The target was an archaeal ACT domain-containing protein.

Target sequence: MGMVESYRATIEWVGPAKLGTILLSAASRPGCSANLIETGGEVRLIVTIEDESIQSLRDTVDDLMVALADIEENDQ

Starting nanobody, numbered sequentially along the chain: QLQLVESGGGLVQAGGSLRLSCTASGSMGTAGWFRQGPGKEREFVAVISRSGSFTYYVDSVKGRFTISRDNAKNTLYLQMNSLKSEDTAVYYCAAQDRGSREWDYWGKGTRVTVSS

Computed backbone of the complex, before any changes:
């Protein structure tokens, strides 16, 4: 069982630092890594997703897009 | 039922630019552009959240294509720069309902041909 195949996707977001911290916490899950980068008064969130299956990767990206967008909308 | 109509496709030389538009009959949730090249399966190109703040691009177009939306006009855009022959495809607009990850609504597509 030495066979490992990995696919990678990146989701990007830019916005206020306080919301960025909340989104960072929500994106911290197995198979995902998230980083905040300061960009002149805002932050950029970069979420990198890795998966052994291209279909599973796509499903994870879709789930994260929905979940993170919902958090943003509820922050008002 | 949400109806999506693409426009802006055409013939363009490699290195050129083209802007696609997609007008929806009502508001869209998460929306995106897909494409299907000759003899290939349909693939994701770019996706944008309802607010416009989250984006995702397939690696092959990152840095060259920009997805955007105008929610007041229920319109989705794809700006395509530095076009390559590999970008030749039928481009489809697609949308999800709010809170859904199902791509329930699709346009009929607009053809983009990149000549060398």
């Amino acid at each position: 069982m030495g066979m490992v195949e990995s696919y990678r996707a990146t989701i990007e977001w830019v916005g206020p630092a306080k919301l960025g911290t909340i989104l960072l916490s929500a994106a911290s899950r197995p198979g995902c890594s998230a980083n905040l980068i300061e960009t002149g008064g805002e932050v950029r969130l970069i979420v990198t997703i890795e998966d052994e299956s291209i279909q599973s990767l796509r499903d994870t990206v879709d789930d994260l897009m929905v979940a993170l967008a919902d958090i943003e909308e509820n922050d008002q | 039922q949400l109806q999506l109509v693409e426009s802006g496709g055409g013939l363009v030389q490699a290195g050129g630019s083209l802007r696609l538009s997609c007008t929806a009959s009502g508001s869209m949730g998460t929306a995106g552009w897909f494409r299907q090249g000759p003899g290939k399966e349909r693939e994701f190109v770019a996706v944008i959240s309802r607010s416009g703040s989250f984006t995702y691009y397939v690696d092959s177009v990152k840095g060259r294509f920009t997805i955007s939306r105008d929610n007041a006009k229920n319109t989705l855009y794809l700006q395509m720069n530095s076009l390559k022959s590999e970008d030749t495809a039928v481009y489809y607009c697609a949308a999800q309902d709010r809170g859904s990850r199902e791509w329930d609504y699709w346009g009929k597509g607009t053809r983009v041909t990149v000549s060398s």

All structures and binding effects described here were computed, and however plausible they look, none was measured.

The first design, F54Y, gave a large predicted loss against the starting nanobody. The binder's Phe54 had sat among target residues Trp13, Leu23, Met65, Leu68, Ala69 and Glu72, in a mostly hydrophobic pocket between strand and helices. The tyrosine version could not be placed reliably on the target, perhaps because the pocket had no room for a hydroxyl.

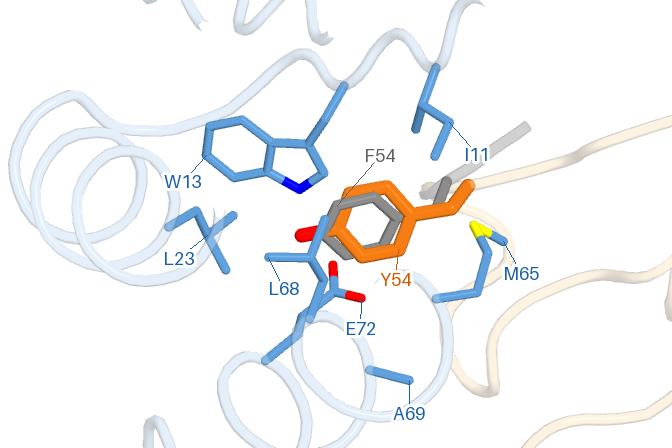
F54Y, with the old side chain in gray, the new one in orange and target residues, including Trp13, Leu23, Met65 and Leu68, in blue. These views use one predicted model apiece and draw its polar contacts as dashes; the text goes by what most predictions agree on, which may be fewer bonds.

Y56L was predicted to bind far better and became the incumbent. The binder's Tyr56 had rested against Ala9 on the target's strand and Val61 on its helix. Leucine kept both and added Thr10 and Ile11, suggesting that a smaller aliphatic side chain settled more easily between the two elements.

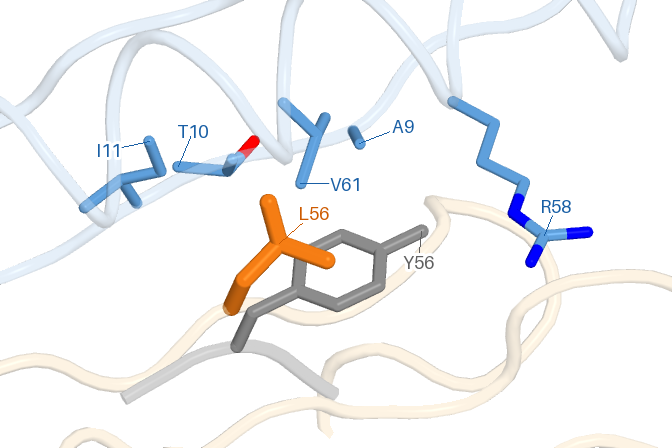
Y56L with target residues Ala9, Thr10, Ile11, Arg58 and Val61.

R101E, made on that Leu56 background, left predicted binding about the same and was not kept. Arginine had formed a salt bridge with the target's Asp63. Glutamate put a like charge beside that aspartate, but also lay against Asp62 and Val66. Either the salt bridge mattered little or the added packing made up for it.

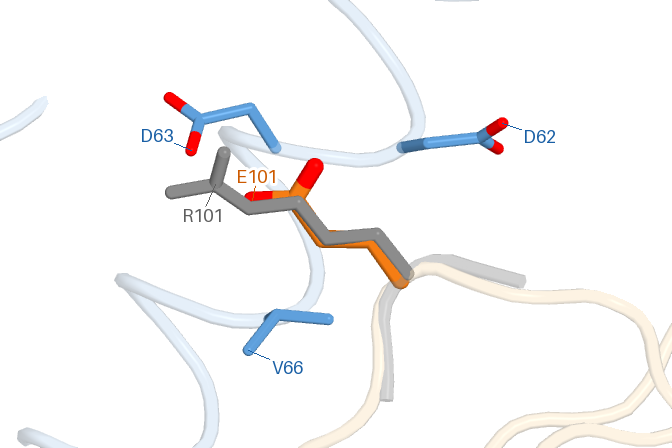
R101E with target residues Asp62, Asp63 and Val66.

With W103N came a large predicted loss. The binder's Trp103, in CDR3, had both leaned on the target's Asp62 and hydrogen-bonded to it. Asparagine made no lasting contact, and the salt bridge from binder Arg98 to target Glu73 also went. The short amide probably could not span the distance that the indole had covered.

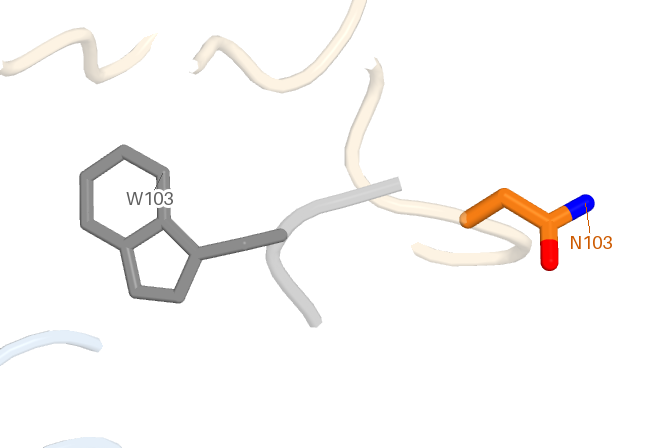
W103N, with the old binder laid onto the new pose and no target residue close enough to draw.

S53P was predicted to bind far worse. In CDR2, Ser53 had donated a hydrogen bond to the target's Glu72. Proline still touched the glutamate but had no donor to offer, and binder Arg98 again lost its salt bridge. The missing hydroxyl was a likely cause, possibly compounded by proline's constraint on the loop.

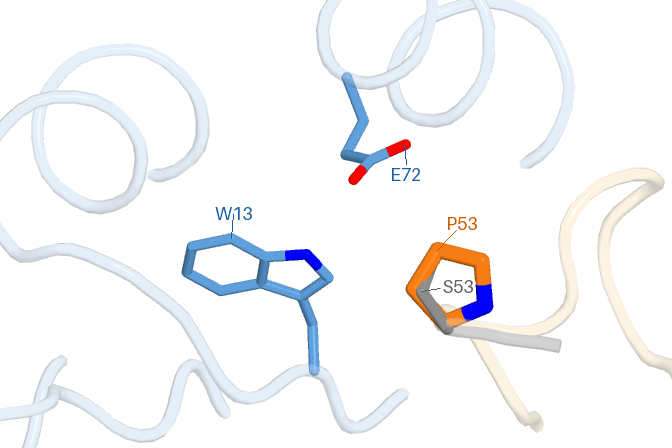
S53P with target residues Trp13 and Glu72.

R50W made no appreciable difference to predicted binding, so the incumbent stayed. The binder gave up a salt bridge to the target's Glu73, which tryptophan only grazed. That ion pair therefore seemed dispensable, as salt bridges often are when water competes for the charges.

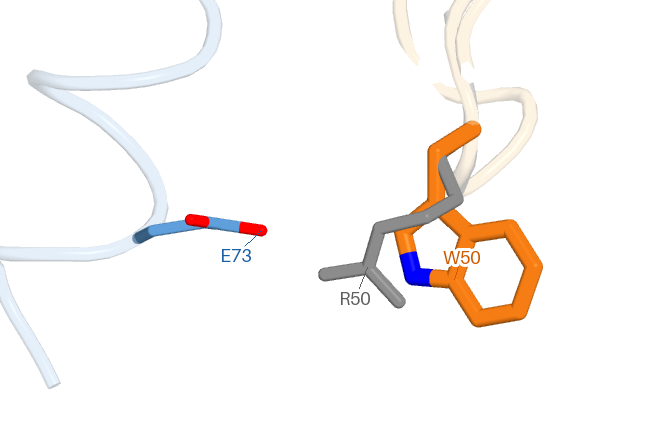
R50W with target residue Glu73.

S53Y produced a large predicted loss. Tyrosine lay against the target's Glu72 without reproducing serine's hydrogen bond, and the neighboring binder Phe54 lost touch with target Ala69. Although tyrosine has a hydroxyl, its ring presumably carried it too far from the backbone to serve here.

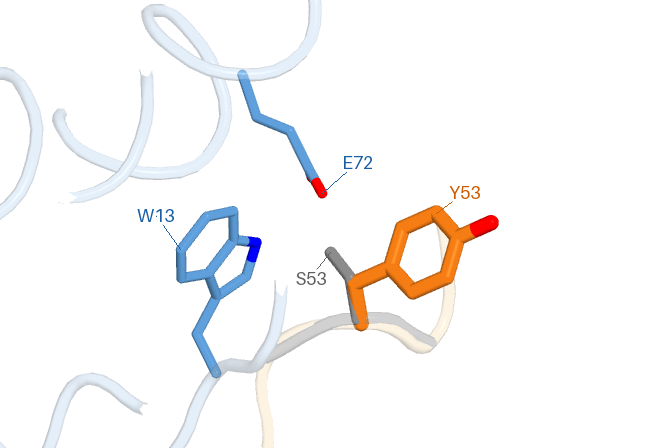
S53Y with target residues Trp13 and Glu72.

The V47M design was predicted to bind far worse. Valine had only brushed the target's Met65, whereas methionine packed against it. Elsewhere, however, binder Tyr57 and Asp59 lost their backbone hydrogen bonds to target Thr10 and Arg8, respectively, and Asp59 no longer rested on Arg8. The longer side chain may have gained its helix contact by prying the paired strands apart.

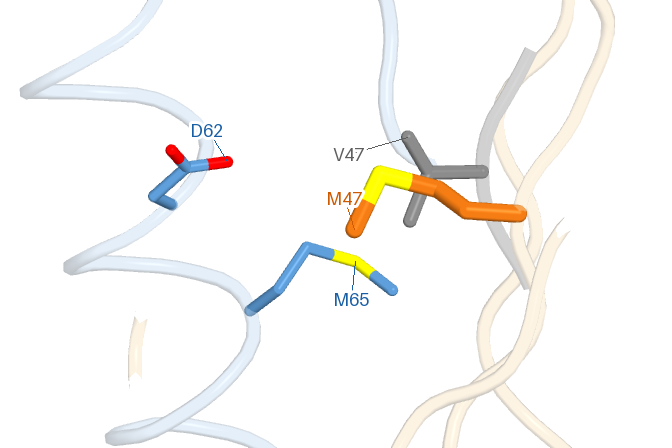
V47M with target residues Asp62 and Met65.

L56I brought a large predicted loss. Leucine had touched the target's Ala9, Thr10, Ile11 and Val61; isoleucine kept the latter two and reached Met65. Meanwhile, binder Arg101 picked up target Val66, and binder Phe54 let go of Ala69. Since the two side chains are isomers, shape was the likely issue, though the contacts alone did not account for so large an effect.

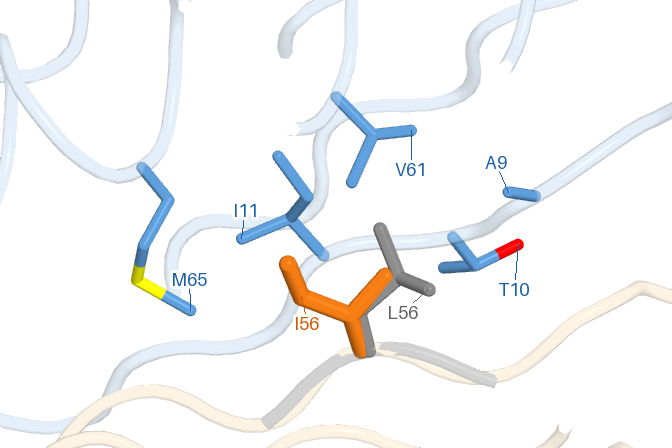
L56I with target residues Ala9, Thr10, Ile11, Val61 and Met65.

L56H was also predicted to bind far worse. Histidine touched the target's Ala9 and Val61 and hydrogen-bonded to the Thr10 backbone, but gave up Ile11. The strand pairing through binder Tyr57 and Asp59 was lost, along with the packing on target Arg8. A polar ring appeared to suit this largely nonpolar site poorly, and its new bond did not compensate.

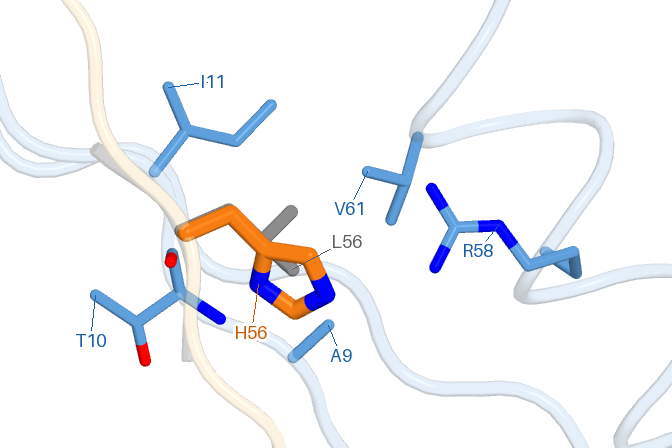
L56H with target residues Ala9, Thr10, Ile11, Arg58 and Val61.

For I48P the result was a large predicted loss. The binder's Ile48 had made only glancing contact with target Met65, yet the proline design yielded no trustworthy complex. Lost contact could hardly explain that. More likely, proline distorted the binder's own strand leading into CDR2.

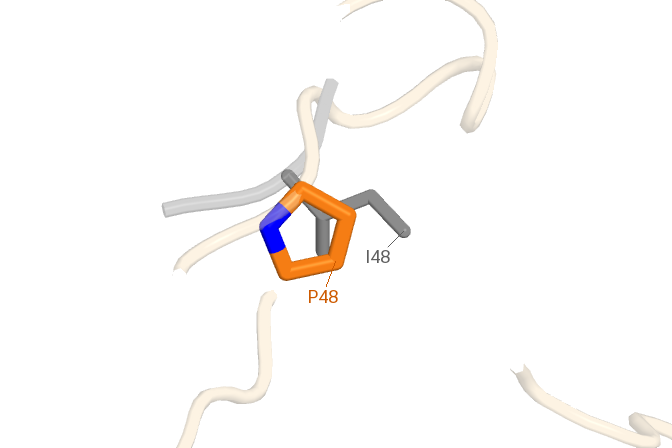
I48P, with no target residue close enough to draw.

F54K was predicted to bind far worse. It removed the phenyl ring from among the target's Trp13, Leu23, Met65 and Leu68, and no dependable binding mode emerged. Burying a charge there would be costly. Together with the tyrosine result, this pointed to a pocket selective for a nonpolar occupant.

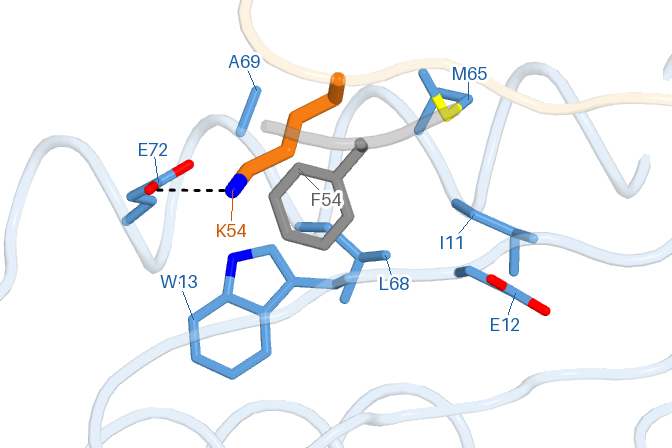
F54K with target residues including Ile11, Trp13, Met65, Leu68 and Glu72.

R101Y led to a predicted loss. Tyrosine exchanged arginine's salt bridge with the target's Asp63 for packing on Val66 and a hydrogen bond to Asp70, farther along the helix. Because glutamate had been tolerated, losing the positive charge was an unlikely explanation. The ring's bulk or the move away from Asp63 may have mattered more.

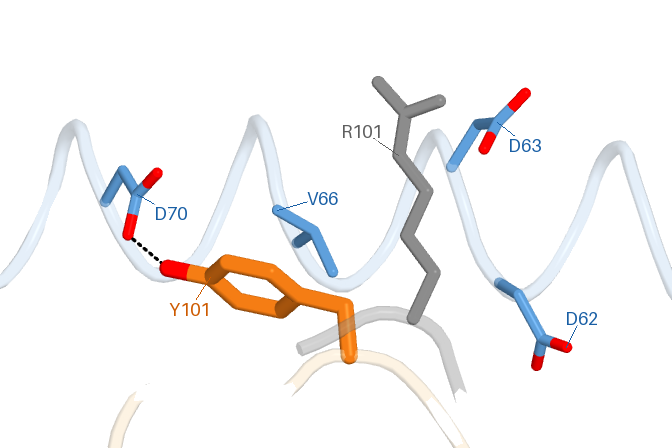
R101Y with target residues Asp62, Asp63, Val66 and Asp70.

Next door, S100Y was predicted to bind worse. Serine had just skimmed the target's Val66, and tyrosine found no stable partner at all. The salt bridge between binder Arg50 and target Glu73 disappeared, but R50W had shed that without penalty, so the contacts left this loss unexplained.

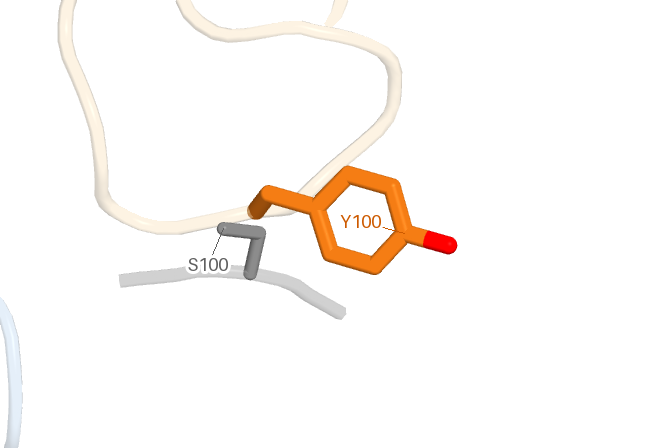
S100Y, with no target residue close enough to draw.

L56V gave a predicted gain and became the incumbent. Valine released the target's Ala9 and Thr10, kept Ile11 and Val61, and added Met65. Isoleucine had touched the same residues and fared far worse, so the choice of partners could not explain the gain. Valine, one carbon smaller, may have fitted among them without crowding.

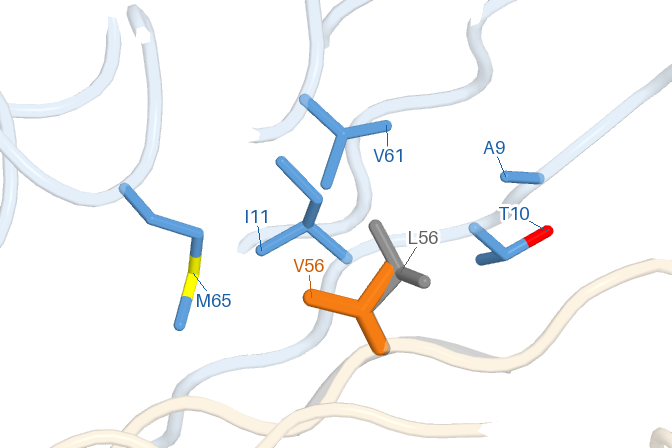
L56V with target residues Ala9, Thr10, Ile11, Val61 and Met65.

T55H, made on the Val56 background, was predicted to bind about as well and was not carried forward. Threonine and histidine made the same backbone hydrogen bond with the target's Glu12. A main-chain interaction can survive quite different side chains, which was probably why the exchange was tolerated.

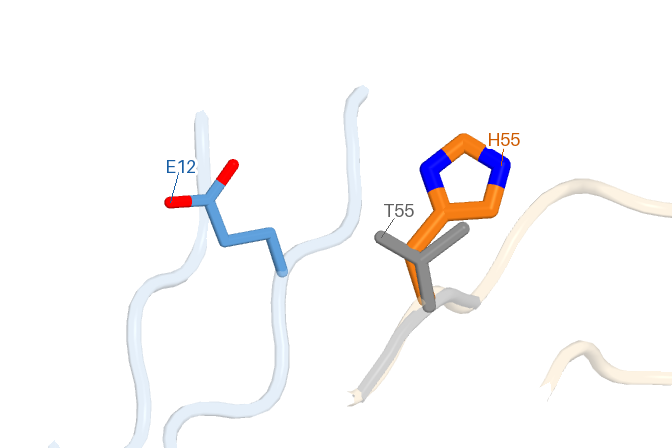
T55H with target residue Glu12.

T55S resulted in a predicted loss. The backbone bond to target Glu12 persisted, and binder Tyr57 gained contact with that residue, but binder Phe44 and Trp103 lost their packing on target Val61 and Asp62, respectively. Serine, smaller than threonine or histidine, may have supported the strand less well and let the binder shift against the helix.

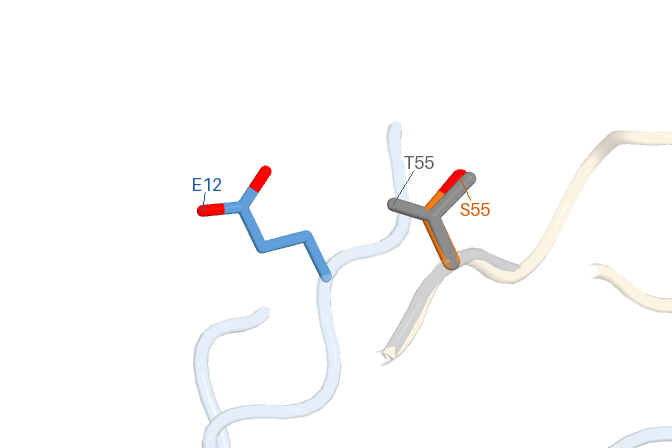
T55S with target residue Glu12.

S53T left predicted binding essentially unchanged, and the incumbent stood. Threonine preserved serine's hydrogen bond to the target's Glu72 and added some packing against it. Set beside proline and tyrosine, this supported the idea that the position needed a hydroxyl close to the backbone.

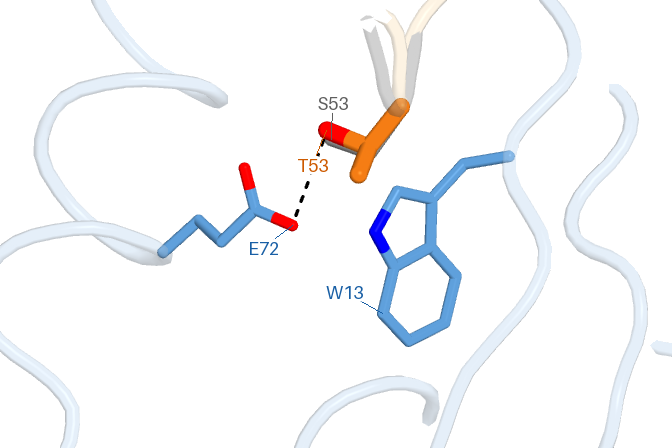
S53T with target residues Trp13 and Glu72.

The best design overall differed from the start only by Y56V, reached by way of leucine. It was predicted to bind far better than the starting nanobody, and its interface was modelled with confidence.

Final sequence: QLQLVESGGGLVQAGGSLRLSCTASGSMGTAGWFRQGPGKEREFVAVISRSGSFTVYVDSVKGRFTISRDNAKNTLYLQMNSLKSEDTAVYYCAAQDRGSREWDYWGKGTRVTVSS

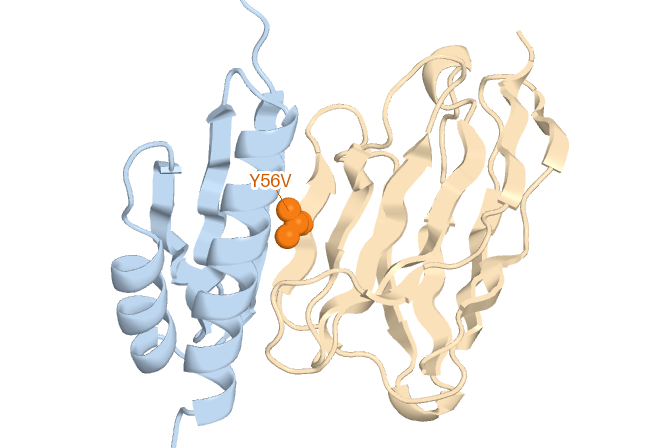
The final complex, with the target in pale blue, the binder in pale orange and the changed side chain, Val56, as orange spheres.

The predictions favored a binder that paired with the target's strand while placing nonpolar side chains between that strand and the adjoining helix. The pairing ran from the backbones of binder Thr55, Tyr57 and Asp59 to target Glu12, Thr10 and Arg8. Binder position 54 did best with phenylalanine, in the pocket around the target's Trp13 and Met65. Position 56 did best with a compact aliphatic group against target Ile11 and Val61, valine first and leucine second.

Around that core, the predictions favored a short hydroxyl side chain at binder position 53 for target Glu72, and tryptophan at 103 for target Asp62. The binder's Phe34 and Phe44 also lay on the helix, and its Ser51 bonded to Glu72, but none of these was varied. The charges at binder positions 50 and 101 appeared negotiable. The choices to avoid in the binder were tyrosine or lysine at 54, isoleucine or a ring at 56, proline at 48 or 53, methionine at 47, serine at 55, and tyrosine at 53, 100 or 101. New side-chain contacts did not pay off in predicted binding when they came at the expense of the strand pairing.